Side-chain changes in a minibinder against a bacterial anti-sigma factor antagonist

The starting design was a 64-residue helical minibinder that rested its second and third helices against a largely helical face of a bacterial anti-sigma factor antagonist. All structures and outcomes described here were computed, and none was confirmed by experiment.

Target sequence: MEMKPRMVGNVAVLAITGRLDANTVPPVQQWLEQATGAPGARVLVDLSETTFVDSTALATLVSALKRCQQGQGEFALCGLRRPVLMIFELTRLDKAFTIFVDADHALSVLNA

Starting design: MSPKREEEKRAELERLLRELREHGSDFDAFLDIAVRVLKMLDRFGPDEEDLSRLAEAYDEVLNN

Computed backbone of the complex, before any changes:
Amino acid sequence: MEMKPRMVGNVAVLAITGRLDANTVPPVQQWLEQATGAPGARVLVDLSETTFVDSTALATLVSALKRCQQGQGEFALCGLRRPVLMIFELTRLDKAFTIFVDADHALSVLNA
Amino acid sequence: MSPKREEEKRAELERLLRELREHGSDFDAFLDIAVRVLKMLDRFGPDEEDLSRLAEAYDEVLNN
């Protein structure tokens, strides 16, 4: 797993490559806690190179969504590949998260 | 799957179905239940009957 943080305007973006699971999530969780903790935080997680997500990864993303909402911020995902998207659809989290097709679309909205 | 492990799965599924029906319209509860559903499926493997029951409960919550 590789993670690549960057800032685009006021949006903190994290791109994740490979598997996001119990073994790989800790540095991602730590980054998300920092990025979503500020009032009005705008955070995008780019999953376009993410090949697998388990329940620990999902819990981490859910916690980040809740923190952003509590701080009146915005939390979005983008680039979900079909296997990952099916997990979101199964759990109906596709209705809870804001999901964009790719980072460019997400950033055009989040920086609007 | 052993009889003890099958009983554990059934108890967890029944708890999740009850909580989804009783609390699934609450946003925070909905998110927490979704994580627990995936956790159960990770532990015990997907089963067609279990998935059908979950889908029915989700439909009741989201469409009612």

Along the binder's second helix, Phe27, Leu31, Ala34, Val35 and Leu38 covered a mostly nonpolar patch that included target Leu58, Val62, Leu65, Ile87 and Leu93. Binder Asp28 and Asp32 met target Lys66, while binder Asp42 hydrogen-bonded to target Ser55. From the third helix, Tyr58, Asp59 and Leu62 gathered around target Arg92.

The first design made the Leu38Gln change, and predicted recognition of the target improved greatly. In the second helix, the leucine had touched target Asp54, Ser55, Leu58 and Ile87, and glutamine kept all of these but Asp54. Binder Asp42 now lay close to that like-charged aspartate. The contacts alone did not explain the gain, though an amide may suit this border between polar and oily surface better than a hydrocarbon does. This design became the running best.

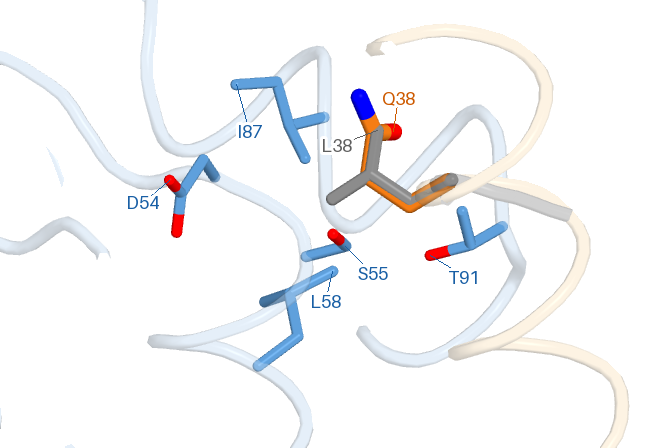
Leu38Gln, with the old side chain in gray, the new one in orange, and target Asp54, Ser55, Leu58, Ile87 and Thr91 in blue. In every panel, a dashed line is a polar contact in that particular model; the description keeps to bonds found in a majority of the models.

Introducing Asp32Glu + Ala34Gln + Val35Phe into the running best sharply lowered its predicted affinity. Binder Asp32 had formed a salt bridge with target Lys66, Ala34 had sat against target Thr91 and Leu93, and Val35 against target Leu58, Ala59 and Val62. The variant could not be placed reliably on the target and was dropped. Larger side chains may have crowded a close-fitting helix face, but no single change could be blamed.

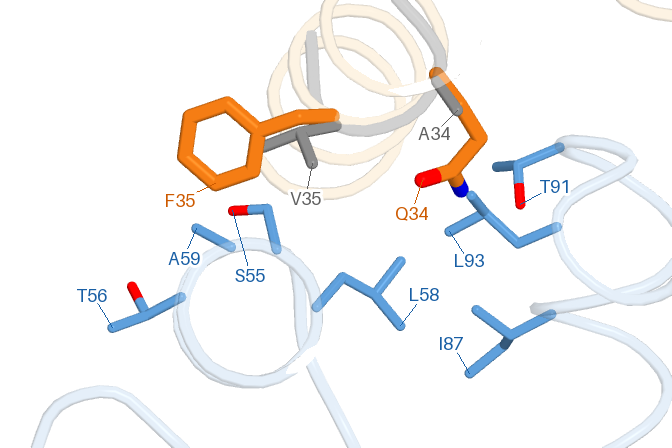
Ala34Gln + Val35Phe laid onto the earlier pose, near target Leu58, Ala59, Thr91 and Leu93.

The Ala34Ser + Ala55Ser changes helped predicted binding. Binder Ser34 stayed against target Thr91 and Leu93 and added a hydrogen bond to the Thr91 backbone. In the third helix, binder Ala55 had only grazed target Arg92, whereas serine hydrogen-bonded to it. A hydroxyl can reach a polar partner while adding little bulk, which probably mattered here, although neither change was tested alone. Both were carried forward.

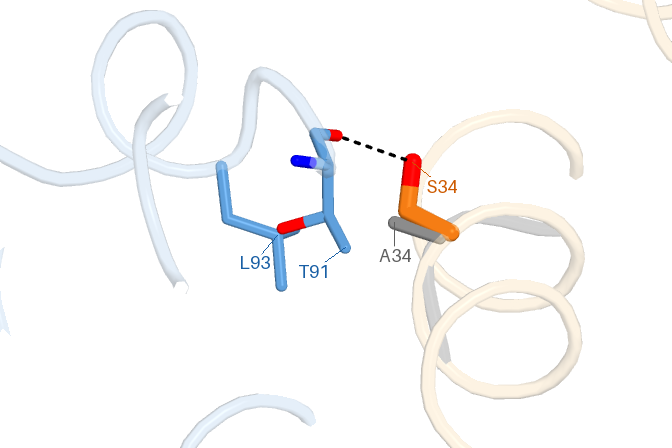
Ala34Ser beside target Thr91 and Leu93.

With Leu31Trp + Gln38Lys in place, the binder was expected to bind far worse. Binder Leu31 had nestled among target Val62, Leu65 and Lys66, and Gln38 against target Ser55, Leu58 and Ile87. No dependable pose emerged. The indole may have been too large, or the lysine's charge costly beside nonpolar residues, and the running best stood.

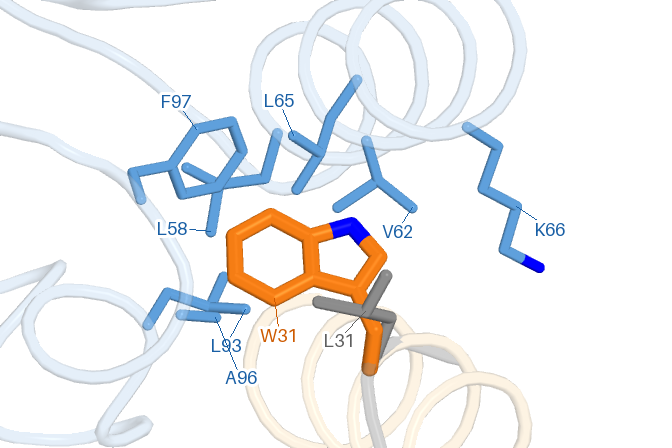
Leu31Trp overlaid on the earlier pose, among target Val62, Leu65, Lys66 and Phe97.

When Asp28Ala was made, modelled recognition deteriorated severely. This second-helix aspartate had leaned on target Lys66, while alanine found no lasting partner and the binder shifted. Binder Phe27 moved from target Leu65 and Ala96 to Val62, Phe30 moved from target Arg92 to Thr91, and Leu31 reached target Ser55. The acidic group near the lysine may have helped hold the helix in register. Asp28 was retained.

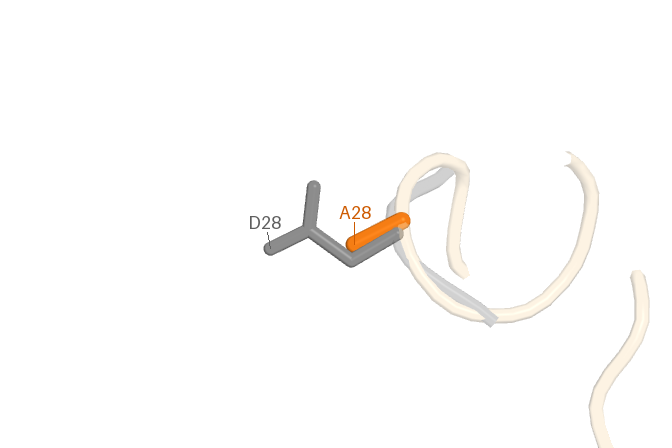
Asp28Ala, with the old binder laid onto the new pose.

Introducing Phe27Pro + Ser34Met + Leu62Phe greatly lowered computed affinity. Binder Phe27 had covered target Leu65 and Ala96, Ser34 had bonded to the backbone of target Thr91, and Leu62 had lain against target Arg92 and Lys95. The variant had no convincing placement and was set aside. Proline offers little surface, methionine lacks a hydroxyl, and phenylalanine needs more room than leucine, so any of them could have contributed.

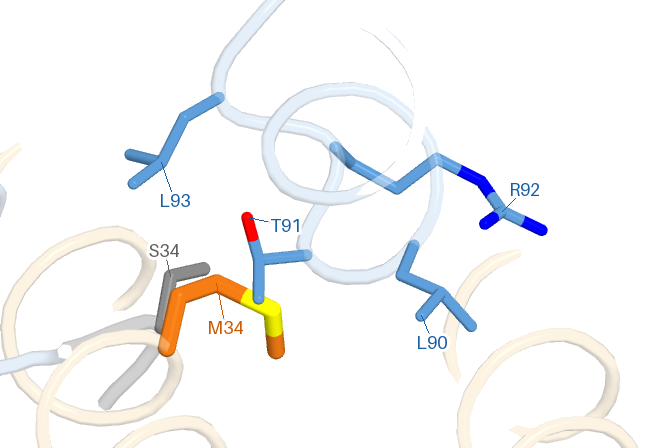
Ser34Met set on the earlier pose, near target Leu90, Thr91, Arg92 and Leu93.

The Asp50Ser change was roughly neutral for predicted binding. Neither side chain at this third-helix position made lasting contact with the target, which fitted the small consequence of removing the charge. The running best stayed as it was.

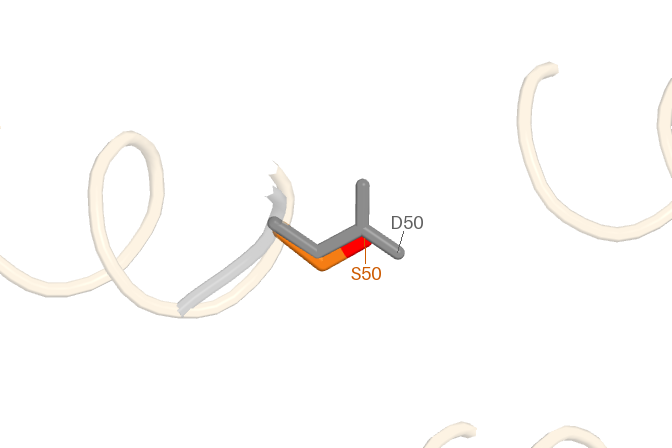
Asp50Ser, with no target residue near enough to be drawn.

With Val35Trp + Leu51Tyr + Leu62Trp in place, the binder was predicted to bind much worse. Binder Val35 had fitted against target Leu58, Ala59 and Val62, Leu51 against target Leu90, and Leu62 against target Arg92 and Lys95. The new pose was too uncertain to read contacts from. Large rings add useful surface only where there is room, and these may have propped the helices away from the target. None was kept.

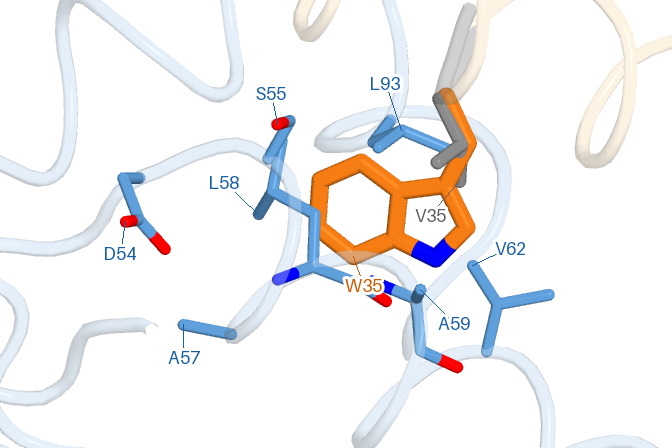
Val35Trp superimposed on the earlier pose, by target Ser55, Leu58, Ala59 and Val62.

When Lys39Tyr was made, predicted recognition continued essentially unaltered. The second-helix lysine had only brushed target Ser55, and tyrosine rested more fully against it. Extra contact with a small polar residue apparently offered little, and the change was not adopted.

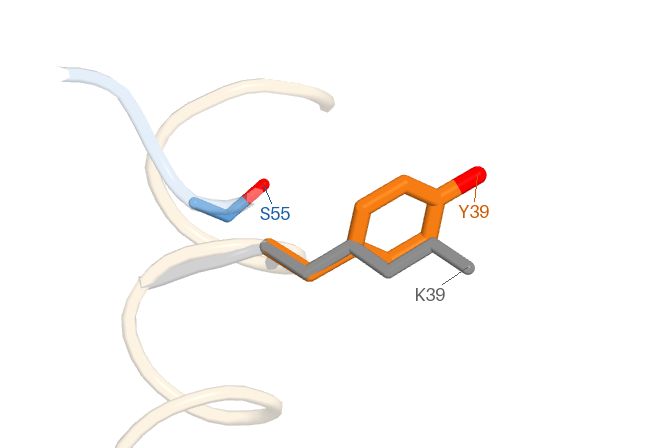
Lys39Tyr next to target Ser55.

Introducing Asp59Tyr lowered the expected affinity by a wide margin. In the third helix, Asp59 had formed a salt bridge with target Arg92. Tyrosine made no stable contact, and the hydrogen bond from binder Ser55 to that arginine vanished too. The carboxylate probably both attracted the arginine and positioned it for the serine, so Asp59 remained in the running best with good chemical grounds.

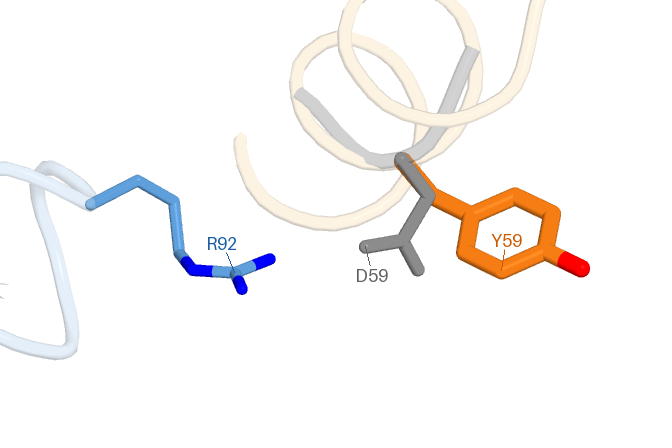
Asp59Tyr next to target Arg92.

The Gln38Leu change badly hurt modelled binding. The restored leucine touched target Asp54 and Thr91 as well as the glutamine's partners, Ser55, Leu58 and Ile87. Binder Phe27 gained contact with target Gln69, and binder Asp42 drew away from target Asp54. These seemingly favorable shifts did not account for the loss, but the result agreed with the first design and again suggested a preference for a neutral polar group here. Gln38 stayed.

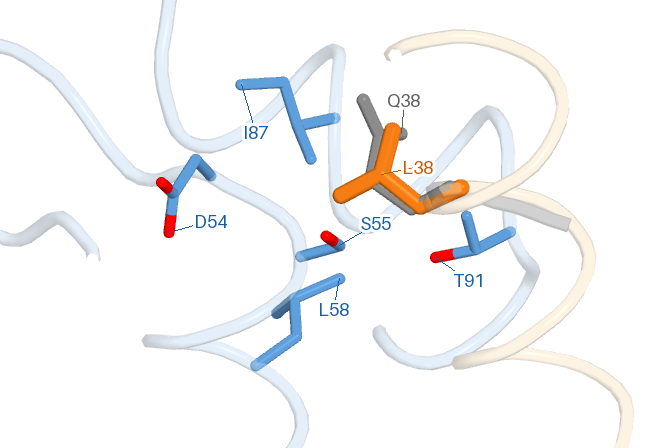
Gln38Leu among target Asp54, Ser55, Leu58, Ile87 and Thr91.

With Ser25Lys + Leu41Tyr + Asp50Ser in place, the binder was predicted to bind better. Binder position 25, in a loop, and position 50 had no persistent target contact before or after, and second-helix position 41 merely skimmed target Leu90 with either side chain. The contacts left the gain unexplained. Since Asp50Ser had been neutral alone, the benefit probably involved at least one of the other changes. All three entered the running best.

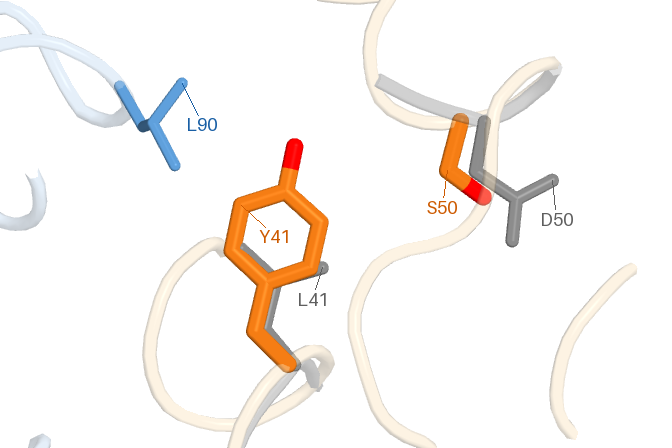
Leu41Tyr + Asp50Ser, shown with target Leu90.

When Val35His + Leu62Gln were made, computed recognition deteriorated steeply. Binder Val35 had occupied the oily surface of target Leu58, Ala59 and Val62, and Leu62 had flanked target Arg92. No trustworthy pose remained. Polar replacements may have been poor substitutes for that nonpolar packing, and the pair was discarded.

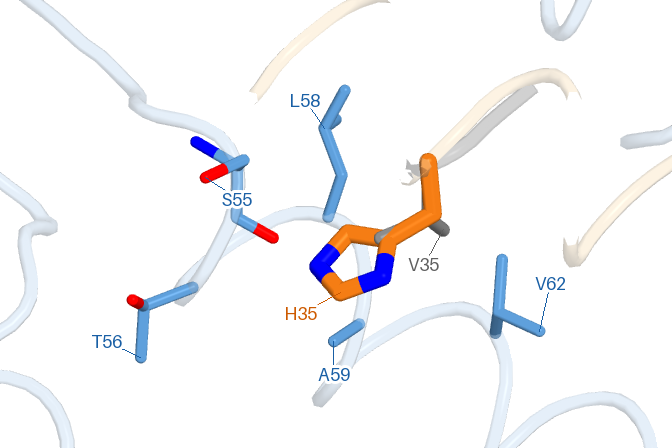
Val35His laid onto the earlier pose, near target Leu58, Ala59 and Val62.

Introducing Ser34His + Val35Gln + Gln38Val cut predicted affinity heavily. These second-helix positions had supplied the hydrogen bond to target Thr91 and the packing around target Leu58, and the variant could not be positioned with confidence. Crowding at 34, polarity at 35 and loss of the amide at 38 were all possible causes. The running best was unchanged.

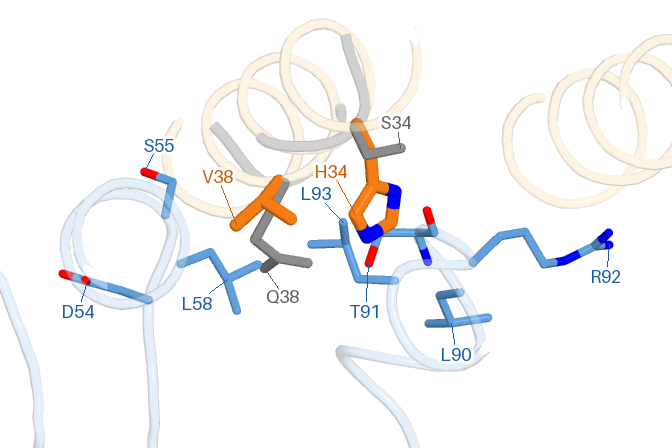
Ser34His + Gln38Val overlaid on the earlier pose, near target Ser55, Leu58, Thr91 and Leu93.

The Lys4Arg + Arg5Glu + Phe27Arg changes were about neutral for modelled binding. Positions 4 and 5, in the first helix, did not engage the target in either form. At position 27, packing against target Leu65 and Ala96 gave way to a hydrogen bond to the Ala96 backbone, perhaps an even trade. The changes were not carried forward.

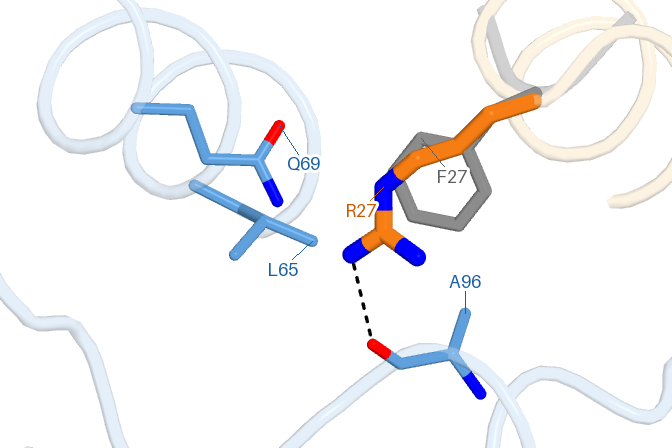
Phe27Arg beside target Leu65, Gln69 and Ala96.

With Asp28Thr in place, the binder was expected to bind far more weakly. The contact with target Lys66 disappeared, threonine found no steady substitute, and the binder took a different pose. Together with the alanine result, this suggested that a hydroxyl was not enough and that the position depended on aspartate's charge or shape. The change was dropped.

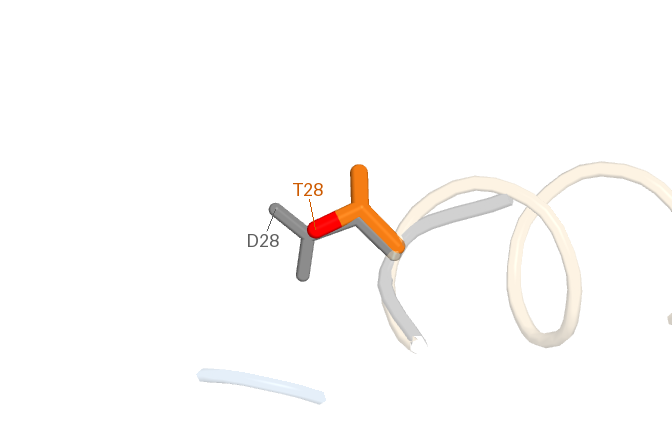
Asp28Thr, with the old binder laid onto the new pose.

The best design overall carried Ser25Lys + Ala34Ser + Leu38Gln + Leu41Tyr + Asp50Ser + Ala55Ser. Its interface was modelled with confidence, and its predicted binding was far better than that of the start.

Final design: MSPKREEEKRAELERLLRELREHGKDFDAFLDISVRVQKMYDRFGPDEESLSRLSEAYDEVLNN

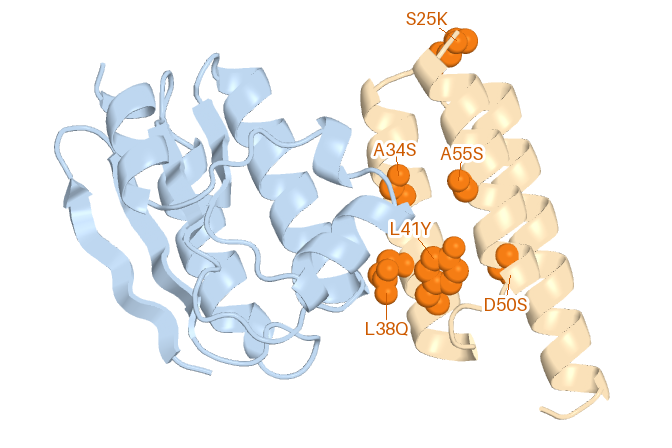
The whole final complex, with the target in pale blue, the binder in pale orange and the side chains that differ from the start as orange spheres.

The predictions favored a binder whose second helix laid modest aliphatic side chains, Leu31 and Val35, on the patch around target Val62. Beside them they favored neutral polar residues: most clearly glutamine at binder position 38, and also serines at 34 and 55, tested as a pair, which reached target Thr91 and Arg92. Acidic residues appeared to anchor the edges, with binder Asp28 and Asp32 at target Lys66 and binder Asp59 at target Arg92. Single changes supported that role for 28 and 59. Binder Phe30, Tyr58 and Leu62 also surrounded the arginine, and Asp42 stayed bonded to target Ser55.

Binder positions 27, 39 and 50 tolerated the replacements in the neutral designs. The predictions disfavored losing Asp28 or Asp59 and restoring leucine at 38. They also disfavored every design with a bulkier residue at 31 or 35, or anything larger than serine at 34, although those changes always came with others.